# Reading substitutions in an antibody Fv against a recombinase domain protein

The target, a resolvase/invertase-type recombinase catalytic domain-containing protein from Eubacteriales: MEKAVIALKVKSDKTGIRTAVYQACQLAMQAWRSGIEVVDCVITFGGARDILREVKVIDAKERFDTLLIYSPSQICKDKIEYLEFENFMTECFKVGIKYLRSGT

The starting Fv: VH: QVQLKESGPGILQPSQTLSLTCSFSGFSLFSDEVGISWIRQPSGKGLEWLAHISMDDEKYYNPSLKSRLKISKDTSNNQVFLKITSVDTADTATYYCVQTALDYWGQGTSVTVSS VL: DIVLTQSPGSLAVSLGQRATISCRASESVSNTHASFMHWYQQKPGQPPKLLIYRASNRASGIPDRFSGSGSRTDFTLTINPVEADDVATYYCQQSYEFPLTFGAGTKLEIK

This is the structural model for those sequences.
């Protein structure tokens, strides 16, 4: 069974926390509909770099196949940064990225 | 622009230790956490992977050469080092450093182990 | 260790024709998201140049006449049409697991 980690970047205020709960639920429901087991959830205030650090910790405890994110633009400032992030996830961790919104 | 540059001794004698340095620059997102591999190629022959150091300082070595290899890095100076002990003429090759996640290659440095 | 077997060892092709180079891995180099097989071109005195990454994606600046296909253990690099500038040695390389390994190379010549 495909295993996934949800990763979200949010602001540290009440609005950000409420948004994180909503987005995590949407991603979890999409994972469930696709037959994907969610094994962990990372919520961070940083971004791509902080997510990579958390992914390494999770990967050491339990291998997973997929990182579920809300959108590329939530965690990366532009397309170039996202391509670098995607390449690191794919090449270094052998983890694919799926997202709910394409984001612009 | 990502740039990698190898440096080494050029020529050394059998039994000496080969010390190689990879200097890198131009990484934007993960500059302090770049994973680097060393790959060598004897003249007219194929490519052989030697070692890799990951962004978290995990180290991987070619099993056939493992006892002779030591890889390390100095993140403050953006450098990765490879040492190969007890060299012989079979270690004569061009040595490359490569950022494997983004596939950036250095120009290579020629090393000759004279008999 | 994953052994990569390239065939043929050398290949002579007329200008404008198709060249096909095969790489077979001793174990699968694919997961559910990607095949971790890459193709390089190398001309004498130069470092290898990436042509195709993860089986079928052309690297930046690589013309459409280069293409890759395959999955799991069987991979193909196709050059169509072959041009004079394509005289080089071509290597496959897997990044699925350490140790990273390369094929022995295929020399392409114009006949």
């Amino acid at each position: 069974m495909e295993k996934a980690v949800i990763a979200l970047k949010v602001k540290s205020d009440k609005t950000g926390i409420r948004t994180a709960v909503y987005q995590a639920c949407q991603l979890a429901m999409q994972a469930w509909r696709s037959g994907i087991e969610v094994v962990d959830c990372v919520i961070t205030f940083g971004g791509a770099r902080d997510i990579l650090r958390e992914v390494k910790v999770i990967d050491a405890k339990e291998r997973f196949d997929t990182l579920l994110i809300y959108s590329p633009s939530q965690i990366c400032k532009d397309k170039i940064e996202y391509l670098e992030f995607e390449n690191f996830m794919t090449e270094c961790f052998k983890v694919g990225i799926k997202y709910l919104r394409s984001g612009t | 622009q990502v740039q990698l540059k190898e440096s080494g001794p050029g020529i050394l004698q059998p039994s000496q230790t080969l010390s190689l340095t990879c200097s890198f620059s131009g990484f934007s997102l993960f500059s302090d956490e770049v994973g680097i591999s060393w790959i060598r190629q004897p003249s007219g022959k194929g490519l052989e992977w030697l070692a890799h150091i990951s962004m978290d300082d995990e180290k991987y070595y070619n099993p056939s050469l493992k006892s002779r290899l030591k890889i390390s890095k100095d993140t403050s100076n953006n450098q990765v080092f490879l040492k190969i002990t007890s060299v012989d003429t079979a270690d004569t090759a061009t040595y490359y450093c490569v950022q494997t996640a983004l596939d950036y290659w250095g120009q290579g440095t020629s090393v000759t182990v004279s008999s | 260790d994953i052994v990569l077997t390239q065939s043929p060892g050398s290949l002579a092709v007329s200008l404008g024709q198709r060249a096909t180079i095969s790489c077979r891995a001793s174990e699968s180099v694919s997961n559910t998201h990607a095949s971790f097989m890459h193709w390089y071109q190398q001309k004498p005195g130069q470092p290898p140049k990436l042509l195709i990454y993860r089986a079928s994606n052309r690297a930046s600046g690589i013309p459409d006449r280069f293409s890759g296909s395959g999955s799991r253990t069987d991979f193909t690099l196709t050059i169509n049409p072959v041009e004079a500038d394509d005289v080089a040695t071509y290597y496959c390389q897997q990044s699925y697991e350490f140790p990273l390994t390369f094929g022995a190379g295929t020399k392409l010549e114009i006949k």

The site is mostly helical. Leu52, Phe85 and Phe88 form a hydrophobic patch, flanked by basic Arg49 and Lys56 and acidic Glu81, Glu84 and Glu91. The heavy chain covers this patch, while the light chain reaches Asn87, Thr90, Glu91, Lys94 and the region around Asp65.

Binder residues carry H: or L:, target residues have no prefix, and numbering is sequential along each chain. All structures and binding outcomes here are computed, not measured.

## H:G35E and L:L100Y

Neither H:Gly35 nor L:Leu100 makes steady contact with the target. Judged against the starting design, this mutant is predicted to bind better, and both substitutions carry forward.

H:Glu35 reaches Phe88 and Cys92, and H:Leu102 also gains Phe88. The glutamate's methylenes may fill space that glycine leaves empty. L:Tyr100 has no steady contact, though it could help indirectly.

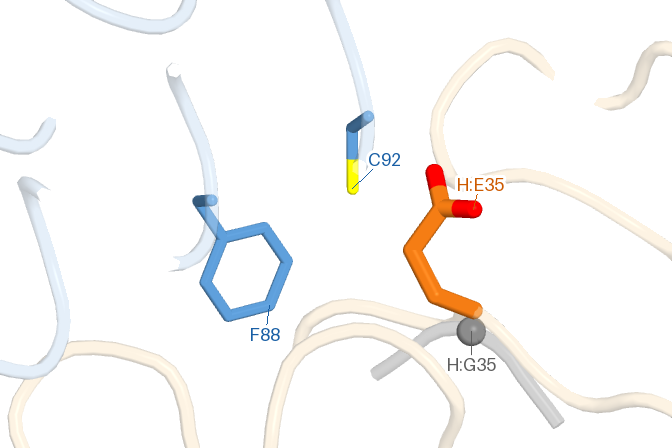
H:G35E beside Phe88 and Cys92, with the old side chain gray, the new one orange and target residues blue. Dashes in these pictures mark polar contacts in a single prediction; the description keeps to bonds found in a majority of the models.

## H:D56L, L:N31Y and L:F36W

H:Asp56 rests against Lys56, L:Asn31 hydrogen-bonds to the Lys94 backbone, and L:Phe36 lies on Thr90, Glu91 and Lys94. The mutant should bind far less avidly than the best design so far.

No reliable complex emerges. Two larger rings in CDR-L1 may crowd the Lys94 region, but the cause is unresolved.

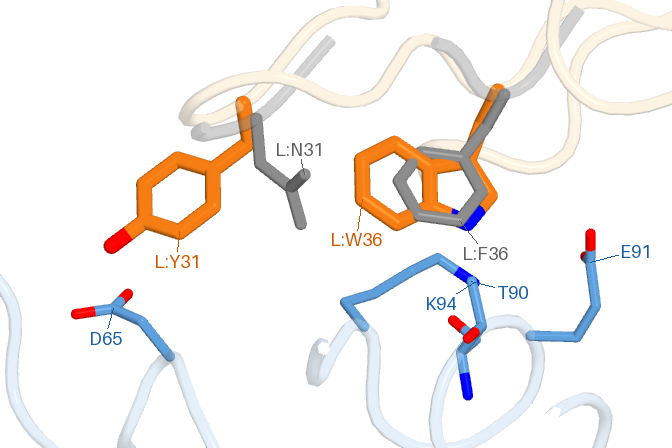
L:F36W and L:N31Y laid onto the earlier pose, near Asp65, Thr90, Glu91 and Lys94.

## H:D56S, H:L102I and L:S95T

H:Asp56 touches Lys56, H:Leu102 meets Glu84 and Phe88, and L:Ser95 hydrogen-bonds to Glu91 and, through a backbone bond, Lys94. The predicted binding verdict is steady, so the mutant is not adopted.

All these contacts survive. Threonine retains the hydroxyl, isoleucine remains hydrophobic, and the charge at H:56 appears dispensable.

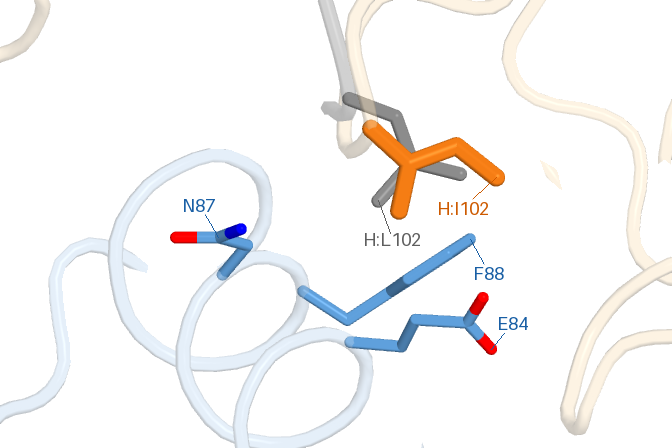
H:L102I beside Glu84, Asn87 and Phe88.

## H:L29D, H:D32A and L:Y96F

H:Leu29 touches Glu81 and makes backbone hydrogen bonds with Arg49 and Glu84. H:Asp32 forms a salt bridge with Arg49, and L:Tyr96 grazes Lys94. With these substitutions, engagement will likely be severely impaired.

H:Asp29 keeps the Arg49 bond but puts negative charge beside Glu81 and Glu84. H:Ala32 and L:Phe96 make no steady contact. Repulsion plus a lost salt bridge is a plausible explanation.

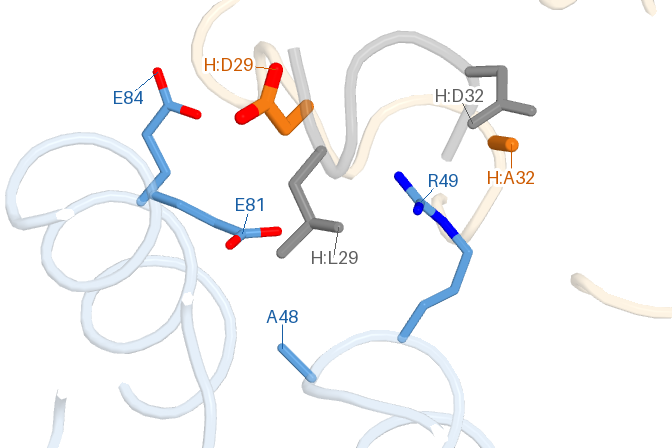
H:L29D and H:D32A near Ala48, Arg49, Glu81 and Glu84.

## H:L29H, L:F36Y and L:R54N

H:Leu29 sits by Glu81, and L:Phe36 covers Thr90, Glu91 and Lys94. L:Arg54 hydrogen-bonds to Asn87, touches Thr90 and pairs with Glu91. Set against the best design so far, this mutant is a weaker predicted binder.

The pose shifts. H:His29 gains contact with Ile80 and Glu84, but L:Tyr36 and L:Asn54 leave their partners and only brush other residues. Losing the light chain's hold around Glu91 probably outweighs those gains.

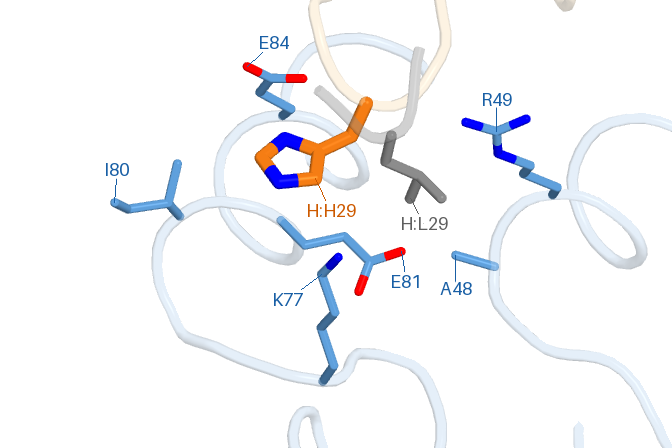
H:L29H among Ala48, Arg49, Lys77, Ile80, Glu81 and Glu84.

## H:L29A and H:E33F

H:Leu29 contacts Glu81, and H:Glu33, in the same loop, leans on Phe88. Together the substitutions confer diminished binding in the prediction.

The Fv docks differently. H:Phe33 touches Arg49, Leu52, Arg53 and Phe88, while H:Ala29 retains only the Arg49 backbone bond. Alanine may be too small to reach Glu81, and a ring cannot complement the arginines' charge as glutamate can.

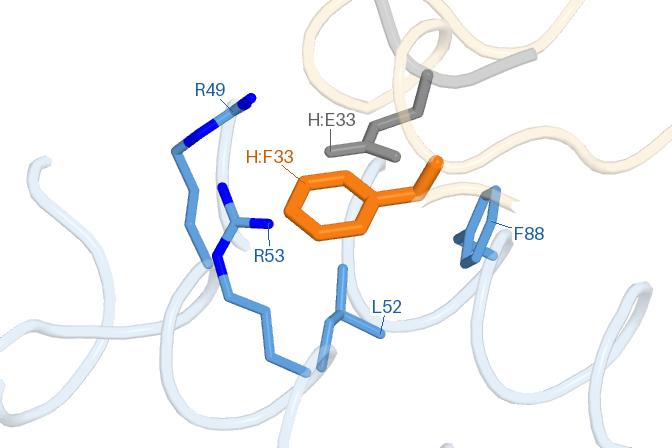
H:E33F beside Arg49, Leu52, Arg53 and Phe88.

## H:S28G, H:M55F and L:Y96F

H:Ser28 hydrogen-bonds to Glu84, H:Met55 nestles against Leu52, Phe88 and Phe93, and L:Tyr96 skims Lys94. This mutant should bind much less avidly than the best design so far.

Its placement is uncertain. Glycine removes a hydroxyl, and a rigid ring may fit poorly where flexible methionine sits, so either could contribute.

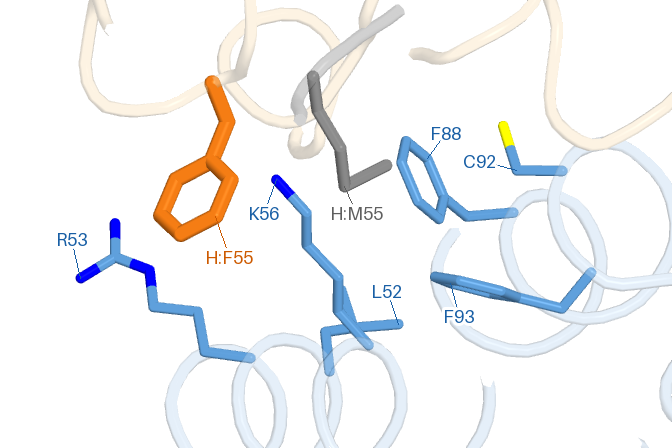
H:M55F with Leu52, Arg53, Lys56, Phe88, Cys92 and Phe93.

## H:L29K, H:E33Y and L:H33S

H:Leu29 meets Glu81 and H:Glu33 meets Phe88. L:His33 hydrogen-bonds to Thr66 and the Asp65 backbone, and touches Gly96. The computed verdict is sharply worsened binding.

The model finds no dependable arrangement. Lysine might seem suited to the nearby glutamates, but this mutant also replaces an acid near Arg49 with a ring and shortens a hydrogen-bonding side chain.

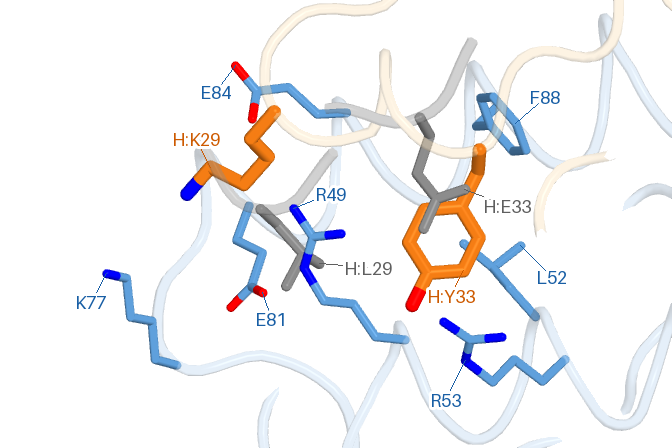
H:L29K and H:E33Y near Arg49, Leu52, Arg53, Lys77, Glu81, Glu84 and Phe88.

## H:A101N and L:Y96F

H:Ala101, in CDR-H3, sits against Phe88, while L:Tyr96 has only glancing contact with Lys94. If the binder takes on both substitutions, its engagement will likely be greatly impaired.

No convincing docking results. My guess is that the space beside Phe88 suits a methyl group better than a larger amide.

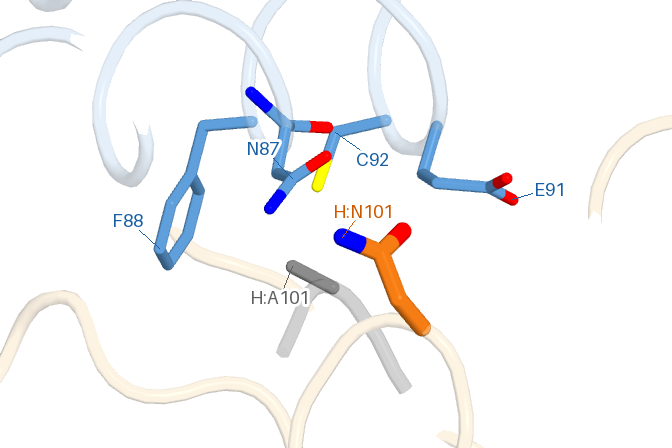
H:A101N laid onto the earlier pose, beside Asn87, Phe88, Glu91 and Cys92.

## H:L29P, H:V34I and H:D103R

H:Leu29 touches Glu81 and has backbone bonds with Arg49 and Glu84. H:Val34 and H:Asp103 lack steady contacts. This mutant is a stronger predicted binder than the best design so far and replaces it.

H:Arg103 hydrogen-bonds to Asn87 and forms a salt bridge with Glu91, a sensible charge match. H:Pro29 keeps the Arg49 bond and lies against Glu81 and Glu84, perhaps stiffening the loop, while H:Phe30 gains a backbone bond with Glu84. H:Ile34 has no steady contact. The individual contributions cannot be separated.

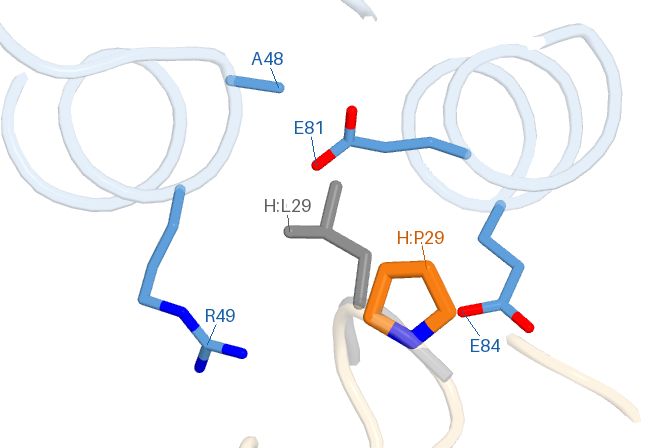
H:L29P beside Ala48, Arg49, Glu81 and Glu84.

## H:F30I and H:L102R

H:Phe30 is surrounded by Ala48, Arg49, Leu52, Glu81, Glu84, Phe85 and Phe88. H:Leu102 contacts Glu84 and Phe88. Judged against the best design so far, the pair is expected to diminish binding.

H:Ile30 loses Arg49, Phe88 and the Glu84 backbone bond, and H:Arg102 only brushes Glu84 and Asn87. H:Glu33 also loses salt bridges with Arg49 and Arg53. Both substitutions uncover Phe88, which probably matters.

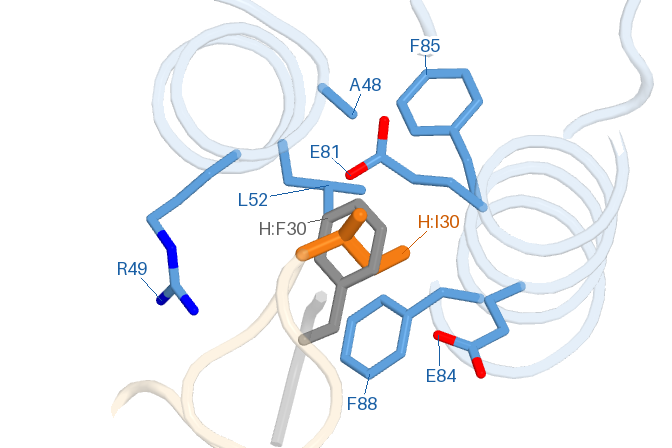
H:F30I among Ala48, Arg49, Leu52, Glu81, Glu84, Phe85 and Phe88.

## H:L102I and L:Y53G

H:Leu102 lies on Glu84 and Phe88, and the framework residue L:Tyr53 grazes Asn87. The mutant should bind less avidly than the best design so far.

H:Ile102 keeps only Glu84, L:Gly53 has no steady contact, and H:Glu35 loses Phe88. Since H:L102I appeared in a neutral mutant earlier, the missing tyrosine may have supported the neighboring loops, although the background has also changed.

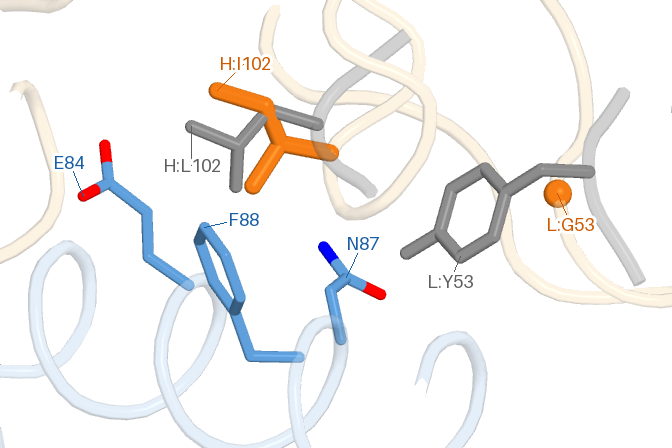
H:L102I and L:Y53G near Glu84, Asn87 and Phe88.

## H:M55L, H:A101V and L:F36Q

H:Met55 now touches Leu52, Lys56 and Phe93. H:Ala101 meets Phe88, and L:Phe36 spans Thr90, Glu91 and Lys94. The predicted verdict is much worse binding.

The complex cannot be placed with confidence. Branched side chains may crowd the hydrophobic patch, while glutamine gives up a flat aromatic surface.

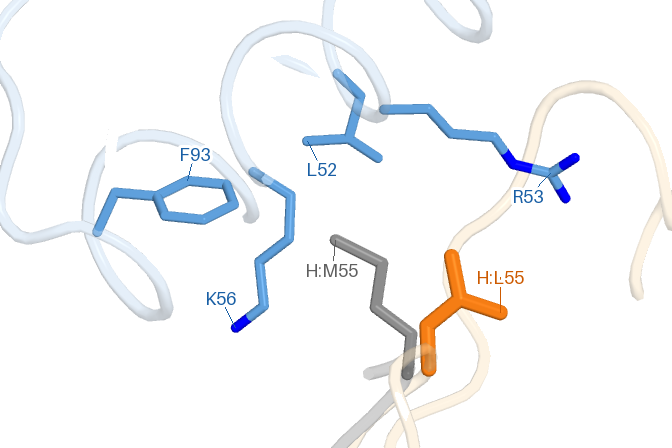
H:M55L laid onto the earlier pose, beside Leu52, Arg53, Lys56 and Phe93.

## H:A101L, L:N31W and L:H38Y

H:Ala101 abuts Phe88, L:Asn31 bonds to the Lys94 backbone, and L:His38 lightly touches Glu91. With these substitutions, engagement will likely be heavily impaired.

Again no trustworthy structure emerges. All three side chains grow, so crowding is a reasonable suspicion.

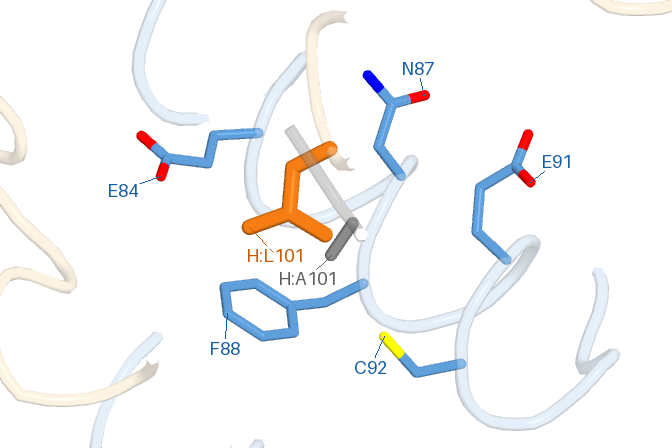
H:A101L with Glu84, Asn87, Phe88, Glu91 and Cys92.

## H:S28T, H:D56W and L:Y96F

H:Ser28 hydrogen-bonds to Glu84, H:Asp56 now forms a salt bridge with Lys56, and L:Tyr96 brushes Lys94. Set against the best design so far, this mutant is a stronger predicted binder, and all three substitutions are kept.

H:Trp56 gives up the salt bridge but stays against Lys56 and reaches Cys92 and Phe93, plausibly extending the hydrophobic interface. H:Thr28 preserves the Glu84 bond. L:Phe96 still just brushes Lys94, suggesting that its companions caused the earlier losses.

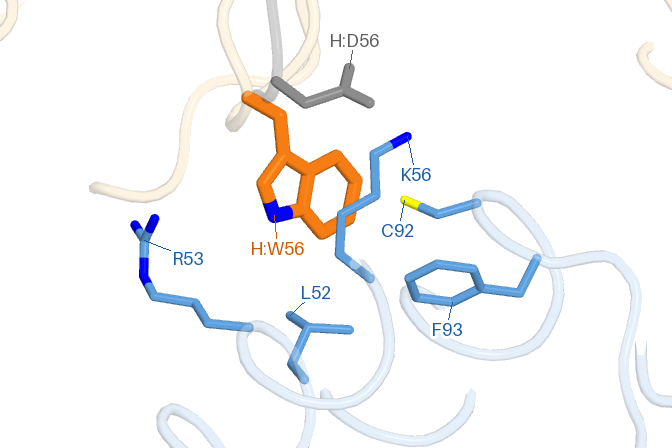
H:D56W beside Leu52, Arg53, Lys56, Cys92 and Phe93.

## What this target wants

The best design overall combines H:S28T, H:L29P, H:V34I, H:G35E, H:D56W, H:D103R, L:Y96F and L:L100Y, and is predicted to bind far better than the start.

Its sequence: VH: QVQLKESGPGILQPSQTLSLTCSFSGFTPFSDEIEISWIRQPSGKGLEWLAHISMWDEKYYNPSLKSRLKISKDTSNNQVFLKITSVDTADTATYYCVQTALRYWGQGTSVTVSS VL: DIVLTQSPGSLAVSLGQRATISCRASESVSNTHASFMHWYQQKPGQPPKLLIYRASNRASGIPDRFSGSGSRTDFTLTINPVEADDVATYYCQQSFEFPYTFGAGTKLEIK

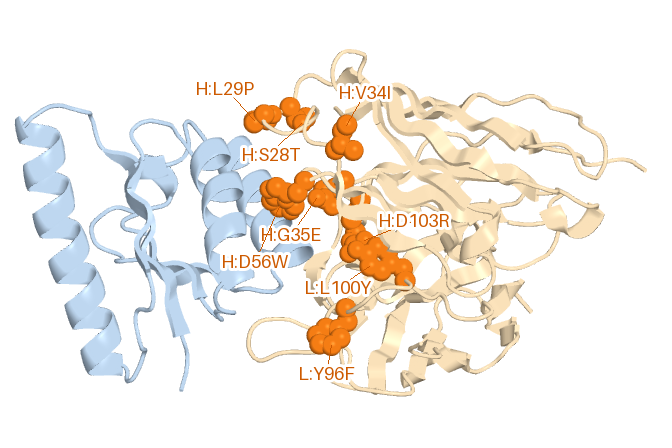
The final complex, with the target pale blue, the binder pale orange and changed side chains as orange spheres.

The predictions favor close coverage of Phe88 and its neighbors: an aromatic ring at H:30, flexible methionine at H:55, tryptophan at H:56, a small side chain at H:101 and an aliphatic one at H:102, with H:Glu35 reaching Phe88 and Cys92.

Around that core they favor complementary charges. H:Asp32 and H:Glu33 face Arg49, H:Glu33 also pairs with Arg53, and H:Glu58 pairs with Lys56. H:Arg103 and L:Arg54 meet Glu91. Hydroxyls suit H:28 and L:95, proline suits H:29, and L:Asn31, L:His33 and L:Phe36 hold the edge around Lys94 and Asp65.

The predictions disfavor an acid at H:29, rings at H:33 or L:31, anything tested larger than alanine at H:101, and replacements for H:Met55 or L:Phe36. Every mutant combines substitutions, so these preferences remain inferences.